The target was an mRNA interferase, a bacterial toxin that cleaves messenger RNA. The binder was an antibody Fv, numbered sequentially along its heavy and light chains.

Target sequence: MTRGDVYMLDFGIPAGSEPGMRRPVIIIQSDKKNLNSLNTKIVVPLTSNTVNAELKGNVFIPKNESQLPKNSVALVHQIIVVDKSRLEEKVGKVSKHILLQIEQEIDYVLKE

Starting antibody: VH: EVQLVESGGGLVQPGGSLRLSCAASGFFFGWHAMSWVRQAPGKGLEWVSVIDDDGSTNYADSVKGRFTISRHNSKNTLYLQMNSLRAEDTAVYYCARGSPQFDVWGQGTTVTVSS VL: DIVMTQSPSFLSASVGDRVTITCRASQGFDYSLAWYQQKPGKAPKLLIYAADSLESGVPSRFSGSGSGTEFTLTISSLQPEDFATYYCQQYNDDEYVTFGQGTKLEIK

The predicted pose of the binder on its target:
């Protein structure tokens, strides 16, 4: 698992009668040895719903920059930590250009 | 281990038909677009066809109307039905995962169209 | 259709050399370019996508650069296993992808 990898993550069984949510997530955690050795990974969820692609806190990802079958939106404002055992299959990797945009959007979301 | 294994190649006369198969393993087949890419003897690579995860298809102009790509997601299998074969279709045919770039390739199956 | 022209068509080099292969496009585009390595009798292997993004498991001696109409694959210190044919591929238009004609890299 390295920075920029896209894995499938099962968010579990939703409350009520809703089907479970399996979503791709981008690993954004640094590859520095002390961080990469942790059992947890910091990730950003993706959605294939591109309606809000231009909203602040979101990054549009053309499919040709992610090795994914569809255009996606990175929901940077939904940054989370997960145990790496919850990351199922690697399904792609985002380009350097997308990673730079996500880094800029993290600044927007977190900095005043 | 991610694998793609092609089969169904062979010798066929002009105007004949062949059906190629590609068995996929080690990944969520239904999540990915799947493609066929061919290589004529001693020549470069030529994209042939794609089928997206939702079943949408596209074809190179040289094969439109003659070739049909399909998939069976529960069997993890990609197909290429080739009709009205011509000598220019002679090539190694590769199954590839992805579109528009191809991150996993099979070993290829050889199709020879000759009288 | 975007025509991709590779140069050189043939390259002879020694282990340890820095090697540069260029691909030129008939129409400009930003990052929708991939590089593949193919050894005789083997399937192609993806090296670089999005012009400069390294595919997982590919050694760091491989790098890509460029935009517009000119793209470059560089091998910083050639290894014995790097002797192969290299193809660029444009995918600016999802409907039609095209490959360059190939560059054969041989041991001197």
């Amino acid at each position: 698992m390295t920075r920029g990898d896209v894995y499938m993550l099962d968010f579990g069984i939703p409350a009520g009668s809703e089907p479970g949510m399996r979503r791709p997530v981008i690993i954004i955690q640094s590859d520095k040895k002390n961080l990469n050795s942790l059992n947890t990974k910091i990730v950003v969820p993706l959605t294939s719903n591109t309606v809000n692609a231009e909203l602040k806190g979101n990054v549009f990802i053309p499919k040709n920059e992610s090795q994914l079958p569809k255009n996606s939106v990175a929901l940077v404002h939904q940054i989370i930590v997960v145990d790496k055992s919850r990351l199922e299959e690697k399904v792609g990797k985002v380009s350097k250009h997308i990673l730079l945009q996500i880094e800029q959007e993290i600044d927007y979301v977190l900095k005043e | 281990e991610v694998q793609l294994v092609e089969s169904g190649g062979g010798l066929v006369q002009p105007g004949g038909s062949l059906r190629l198969s590609c068995a996929a393993s080690g990944f969520f087949f239904g999540w990915h677009a799947m493609s066929w890419v061919r290589q004529a003897p001693g020549k470069g690579l030529e994209w042939v066809s794609v089928i997206d995860d939702d079943g949408s298809t596209n074809y190179a102009d040289s094969v439109k109307g003659r070739f049909t790509i399909s998939r069976h997601n529960s069997k993890n299998t990609l197909y290429l039905q080739m009709n009205s074969l011509r000598a220019e279709d002679t090539a190694v045919y590769y199954c590839a995962r992805g579109s528009p770039q191809f991150d996993v390739w099979g070993q290829g199956t050889t199709v020879t169209v000759s009288s | 259709d975007i025509v991709m022209t590779q140069s050189p068509s043939f390259l002879s080099a020694s282990v340890g050399d820095r090697v540069t292969i260029t691909c030129r496009a008939s129409q400009g585009f930003d990052y929708s370019l991939a590089w593949y390595q193919q050894k005789p009798g083997k399937a192609p292997k993806l090296l670089i996508y999005a012009a400069d993004s390294l595919e997982s498991g590919v050694p760091s001696r491989f790098s890509g650069s460029g935009s517009g109409t000119e793209f470059t694959l560089t091998i910083s210190s050639l290894q014995p296993e790097d002797f192969a044919t290299y193809y660029c591929q444009q995918y600016n238009d999802d409907e039609y992808v095209t490959f360059g004609q190939g560059t054969k890299l041989e041991i001197k």

The site spanned the target's Lys63 to Lys70 and Glu88 to His97, along with nearby strand residues such as Met8 and Arg22. All structures and binding changes described here were computed, not measured. Each variant was built on the best design so far, called the reference, and compared with it.

## Light D94T

With light D94T, predicted affinity matched that of the reference, which stayed in place. Asp94 in CDR-L3 had formed a salt bridge with target Lys63, whereas threonine simply rested against the lysine. Light Tyr49 also lost its hydrogen bond to the target's Lys93 backbone. The charge pair appeared dispensable.

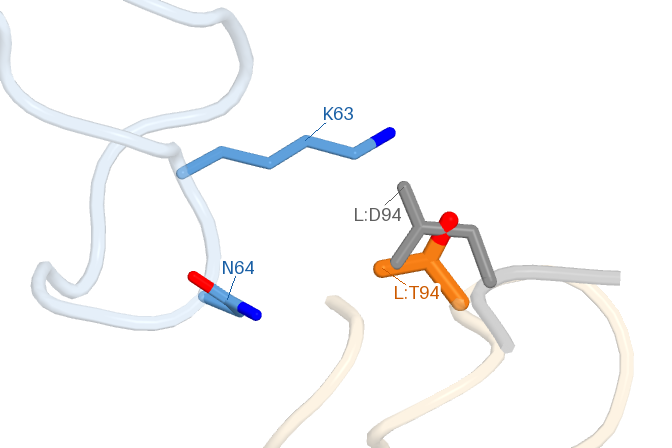
Light D94T beside target Lys63 and Asn64, with the old side chain gray, the new one orange and target residues blue. Throughout, dashed lines are the polar contacts of just the one model drawn; a bond that most other predictions lack is treated as absent in the text.

## Light Y49V

Predicted binding by the light Y49V variant trailed far behind the reference. This framework tyrosine had lain against target Gln67 and Lys93 and hydrogen-bonded to the backbone of Lys93 and Val94. Valine yielded no reliable model of the complex, perhaps because it was too short to replace the ring.

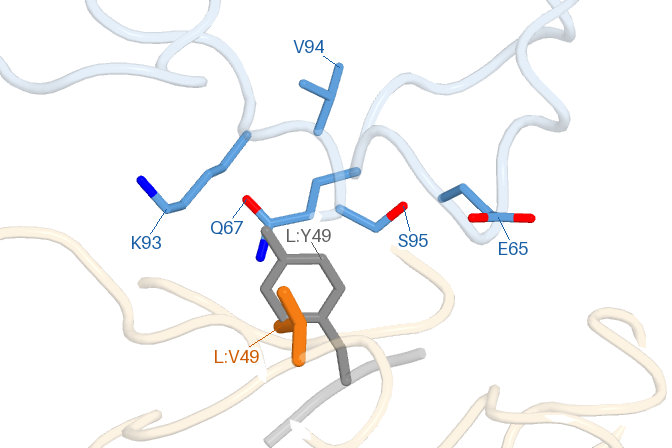
Light Y49V with target Gln67, Lys93, Val94 and Ser95.

## Light Y31N

The antibody with light Y31N was expected to bind far less avidly than the reference. Tyr31 in CDR-L1 had leaned on target His97, and with asparagine the antibody could not be placed with confidence. A short amide probably offered too little surface to the histidine.

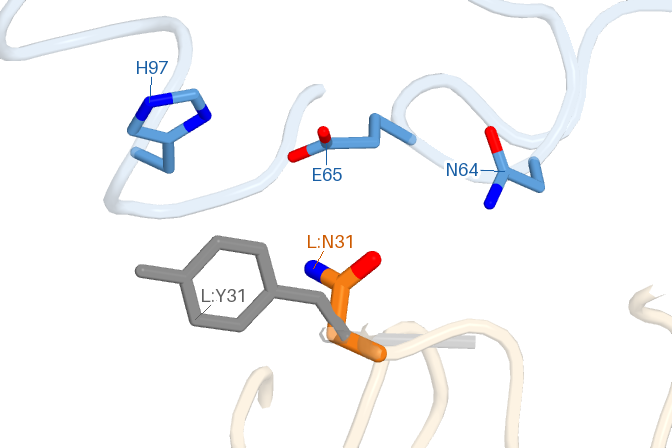
Light Y31N near target Asn64, Glu65 and His97.

## Light Y91F

Judged against the reference, the light Y91F variant's modelled hold was firmer, and it became the new reference. In CDR-L3, phenylalanine kept the ring contact with target Asn64 but gave up tyrosine's hydrogen bond to that residue's backbone. Light Tyr49 gained contact with target Val94 and lost its bond to the Lys93 backbone. The hydroxyl at position 91 may not have repaid the cost of shedding water.

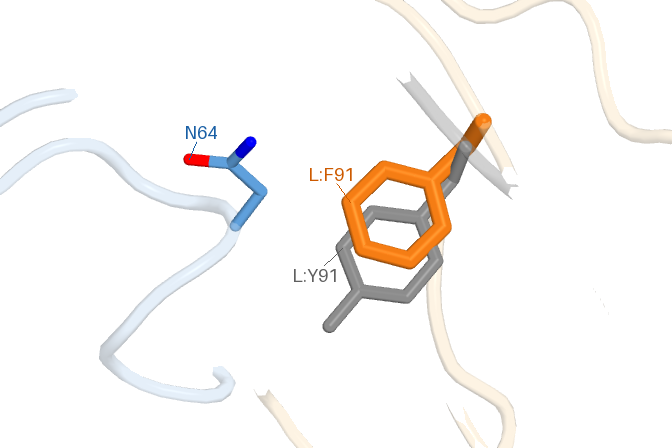
Light Y91F beside target Asn64.

## Heavy A33L

Heavy A33L sharply reduced predicted binding relative to the reference. Ala33 in CDR-H1 had only grazed target Pro69, and leucine left no dependable bound arrangement. The larger side chain may have crowded the target or the antibody's own loops.

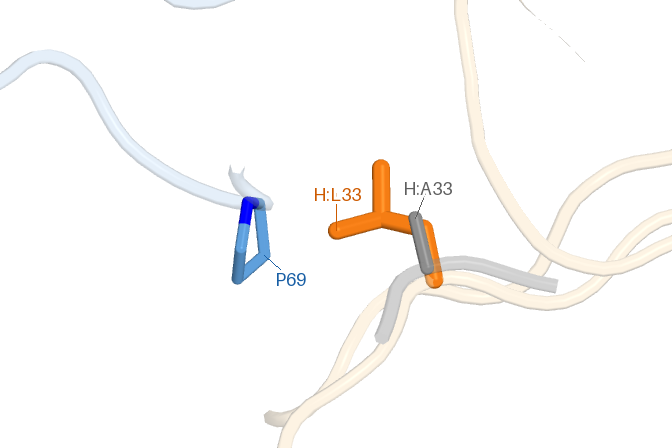
Heavy A33L near target Pro69.

## Light Y49F

With light F instead of Y at this position, replacement Y49F raised computed affinity above the reference and was carried forward. Phenylalanine retained tyrosine's contacts with target Gln67, Lys93, Val94 and Ser95, losing only the hydrogen bond to the Val94 backbone. Together with the valine result, this suggested that the ring mattered and the hydroxyl was a net cost.

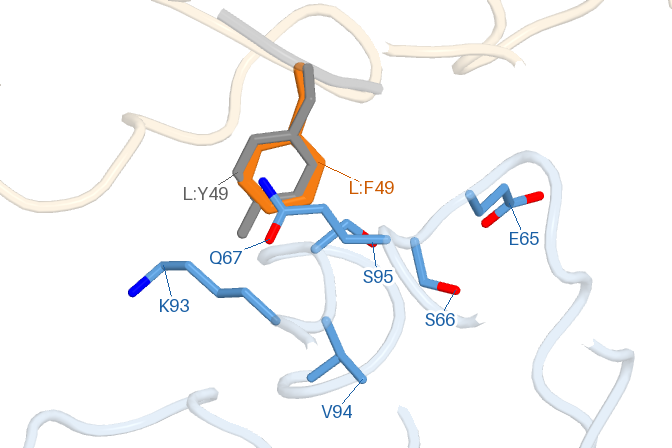
Light Y49F among target Gln67, Lys93, Val94 and Ser95.

## Light L54F

Predicted binding by the light L54F variant fell short of the reference. Leu54 in CDR-L2 had brushed target Lys93, and phenylalanine merely brushed Lys93 and Lys96. Heavy Pro100 gained contact with target Lys63 and Asn64, so the contacts did not explain the decline.

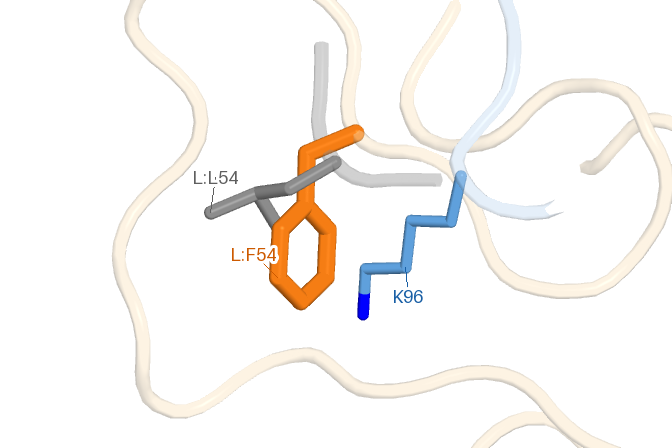
Light L54F near target Lys96.

## Heavy F28T

The antibody with heavy F28T was expected to bind more avidly than the reference, and it took over that role. Phe28 in CDR-H1 had rested on target Glu89 and hydrogen-bonded to it through the backbone. Threonine kept that bond and added one from its side chain, a hydroxyl plausibly suiting the carboxylate better than a ring did. Nearby, heavy Trp31 left target Pro69 and settled against Arg22 and Glu89.

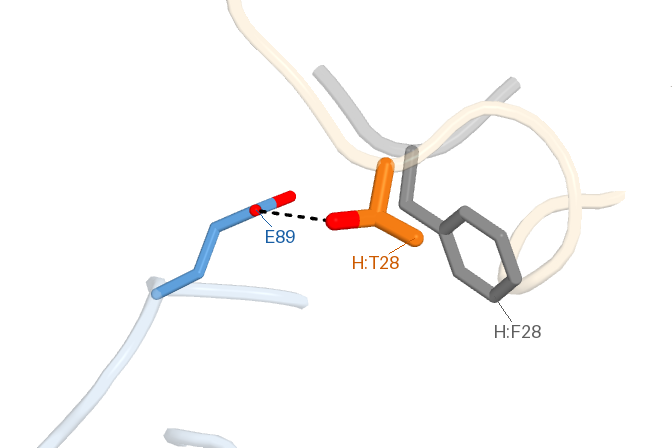
Heavy F28T beside target Glu89.

## Light S56Y

Against the reference, the light S56Y variant's modelled grip was looser. Ser56 in CDR-L2 had hydrogen-bonded to target Lys90, which tyrosine hardly reached. The long ring probably carried its hydroxyl out of bonding position.

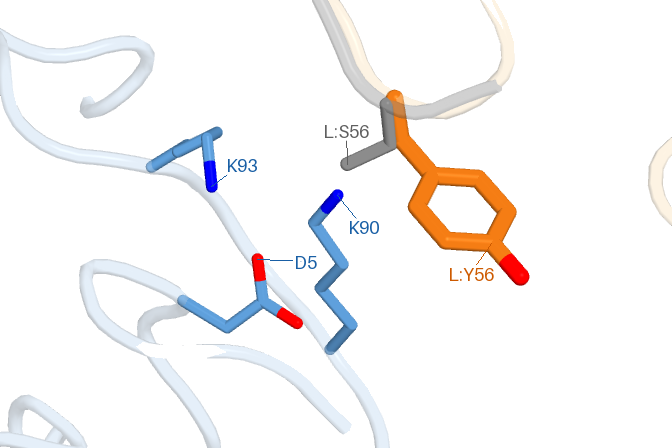
Light S56Y near target Asp5, Lys90 and Lys93.

## Light F49K

Light F49K greatly reduced predicted binding relative to the reference. Phenylalanine had covered target Gln67 and Lys93 through Ser95, while lysine gave no trustworthy docked structure. It likely lost the flat contact surface and brought positive charge too near target Lys93.

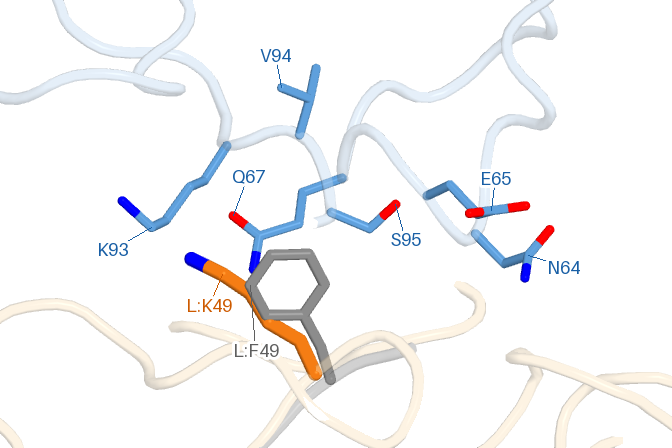
Light F49K, overlaid on the earlier design's pose, with target Gln67, Lys93, Val94 and Ser95.

## Light F49V

With light F49V, computed affinity dropped far below the reference. Of the ring's contacts, valine kept only a faint touch on target Gln67. Light Ala50 took over from light Ser53 against target Ser95, and light Glu55 formed a salt bridge with target Lys90, but these did not compensate. Hydrophobicity without the ring's breadth again seemed insufficient.

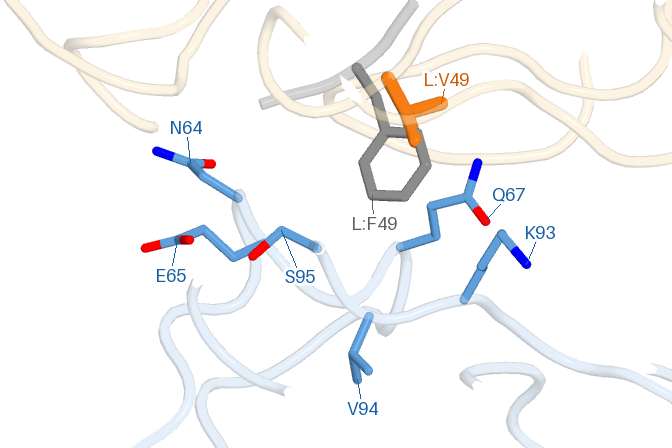
Light F49V among target Gln67, Lys93, Val94 and Ser95.

## Light Y31R

Predicted binding by the light Y31R variant resembled that of the reference, so tyrosine stayed. Arginine preserved the contacts Tyr31 by then made with target Glu65 and His97, adding a salt bridge to Glu65 and a backbone hydrogen bond to Asn64. Considering asparagine too, reach and surface seemed to matter more here than extra polar bonds.

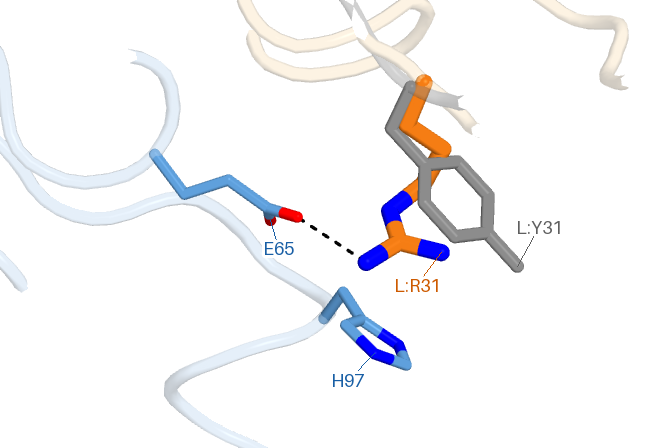
Light Y31R beside target Glu65 and His97.

## Heavy H32M

The antibody with heavy H32M was expected to bind less avidly than the reference. Both histidine and methionine at this CDR-H1 position lay against target Val91, leaving the loss unexplained by contacts. A rigid ring may have fitted better than a flexible chain.

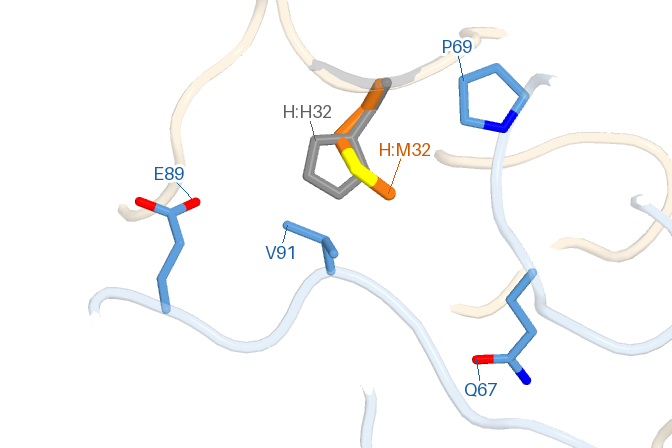
Heavy H32M near target Gln67, Pro69, Glu89 and Val91.

## Heavy D52E

The heavy D52E variant's modelled hold was neither firmer nor looser than that of the reference, and it was not kept. Asp52 in CDR-H2 had only skimmed target Lys63 and Pro69. The longer glutamate formed a salt bridge with Lys63, but heavy Asp54 lost its own with target Lys70, so the changes may have cancelled.

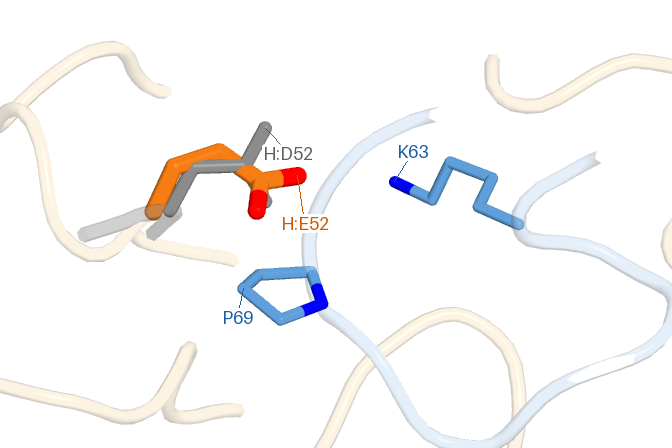
Heavy D52E near target Lys63 and Pro69.

## Light A50S

Light A50S did essentially nothing to predicted binding, and the reference was retained. Ala50 in CDR-L2 had sat at the fringe of target Asn64, Glu65 and Ser95. Serine hydrogen-bonded to the backbone of Asn64 and Ser66 and pressed against Glu65, while light Asp52 gained contact with target Lys96. Desolvation and the loss of heavy Asp54's salt bridge to target Lys70 possibly offset these additions.

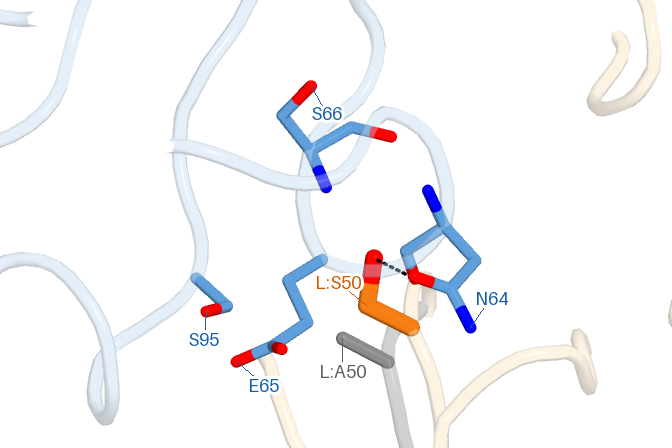
Light A50S among target Asn64, Glu65, Ser66 and Ser95.

## Heavy T28G

With heavy T28G, computed affinity decreased relative to the reference. Glycine preserved the backbone hydrogen bond to target Glu89, but threonine's side-chain bond disappeared, as did heavy Trp31's contact with Glu89. Threonine's earlier benefit therefore seemed to involve more than removing a bulky ring.

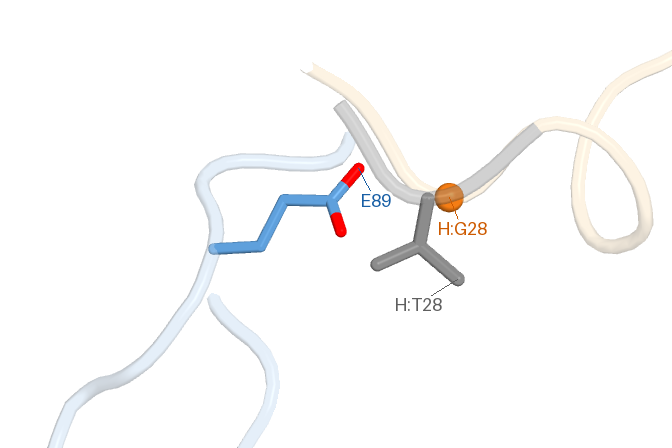
Heavy T28G beside target Glu89.

## Light F91W

Predicted binding by the light F91W variant trailed that of the reference. Phenylalanine had sat against target Asn64, whereas tryptophan made no lasting contact with the target. The larger indole probably could not adopt the same position.

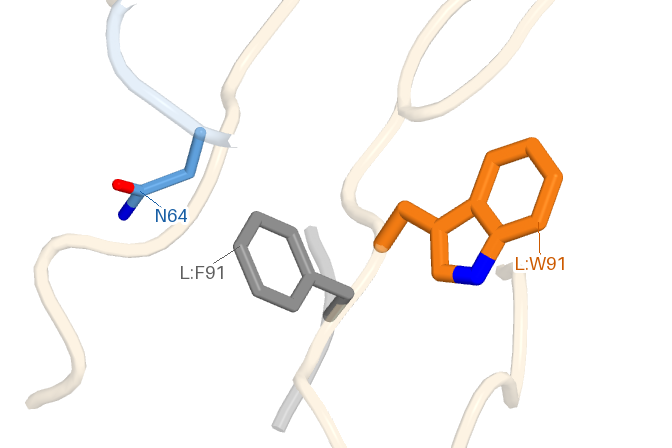
Light F91W near target Asn64.

## What the predictions favored

The best design combined light Y91F, light Y49F and heavy F28T. Its interface was modelled with confidence, and its predicted binding far surpassed that of the starting antibody.

Final antibody: VH: EVQLVESGGGLVQPGGSLRLSCAASGFTFGWHAMSWVRQAPGKGLEWVSVIDDDGSTNYADSVKGRFTISRHNSKNTLYLQMNSLRAEDTAVYYCARGSPQFDVWGQGTTVTVSS VL: DIVMTQSPSFLSASVGDRVTITCRASQGFDYSLAWYQQKPGKAPKLLIFAADSLESGVPSRFSGSGSGTEFTLTISSLQPEDFATYYCQQFNDDEYVTFGQGTKLEIK

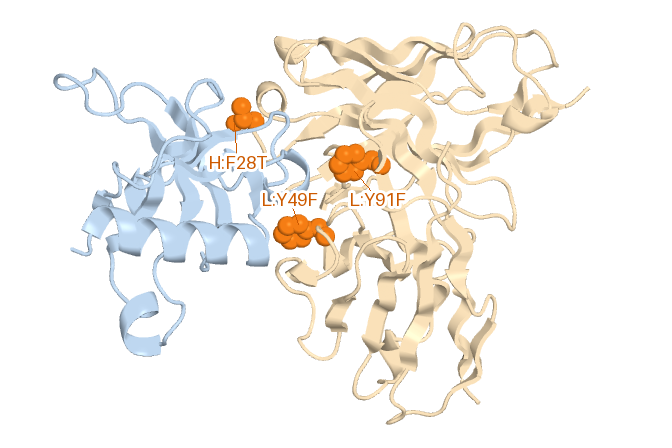
The final complex, with the target pale blue, the antibody pale orange and side chains that differ from the start as orange spheres.

On the light chain, the predictions favored phenylalanine at position 49, spanning target Gln67 and Lys93 through Ser95, and at position 91, against Asn64. Position 31 suited a long side chain, tyrosine or arginine, reaching target Glu65 and His97, and position 56 suited a small serine bonding to Lys90.

On the heavy chain, they favored threonine at position 28, bonding to target Glu89, and histidine at 32, against Val91. Heavy Trp31, contacting target Met8, Arg22, Glu89 and Val91, and heavy Asp53 and Asp54, paired with Lys70, also carried the interface, though none was varied.

Added salt bridges and hydrogen bonds did not reliably improve predicted affinity. The replacements most to avoid were valine or lysine at light 49, asparagine at light 31 and leucine at heavy 33. Bulkier side chains at light 54, 56 and 91, glycine at heavy 28 and methionine at heavy 32 were also disfavored.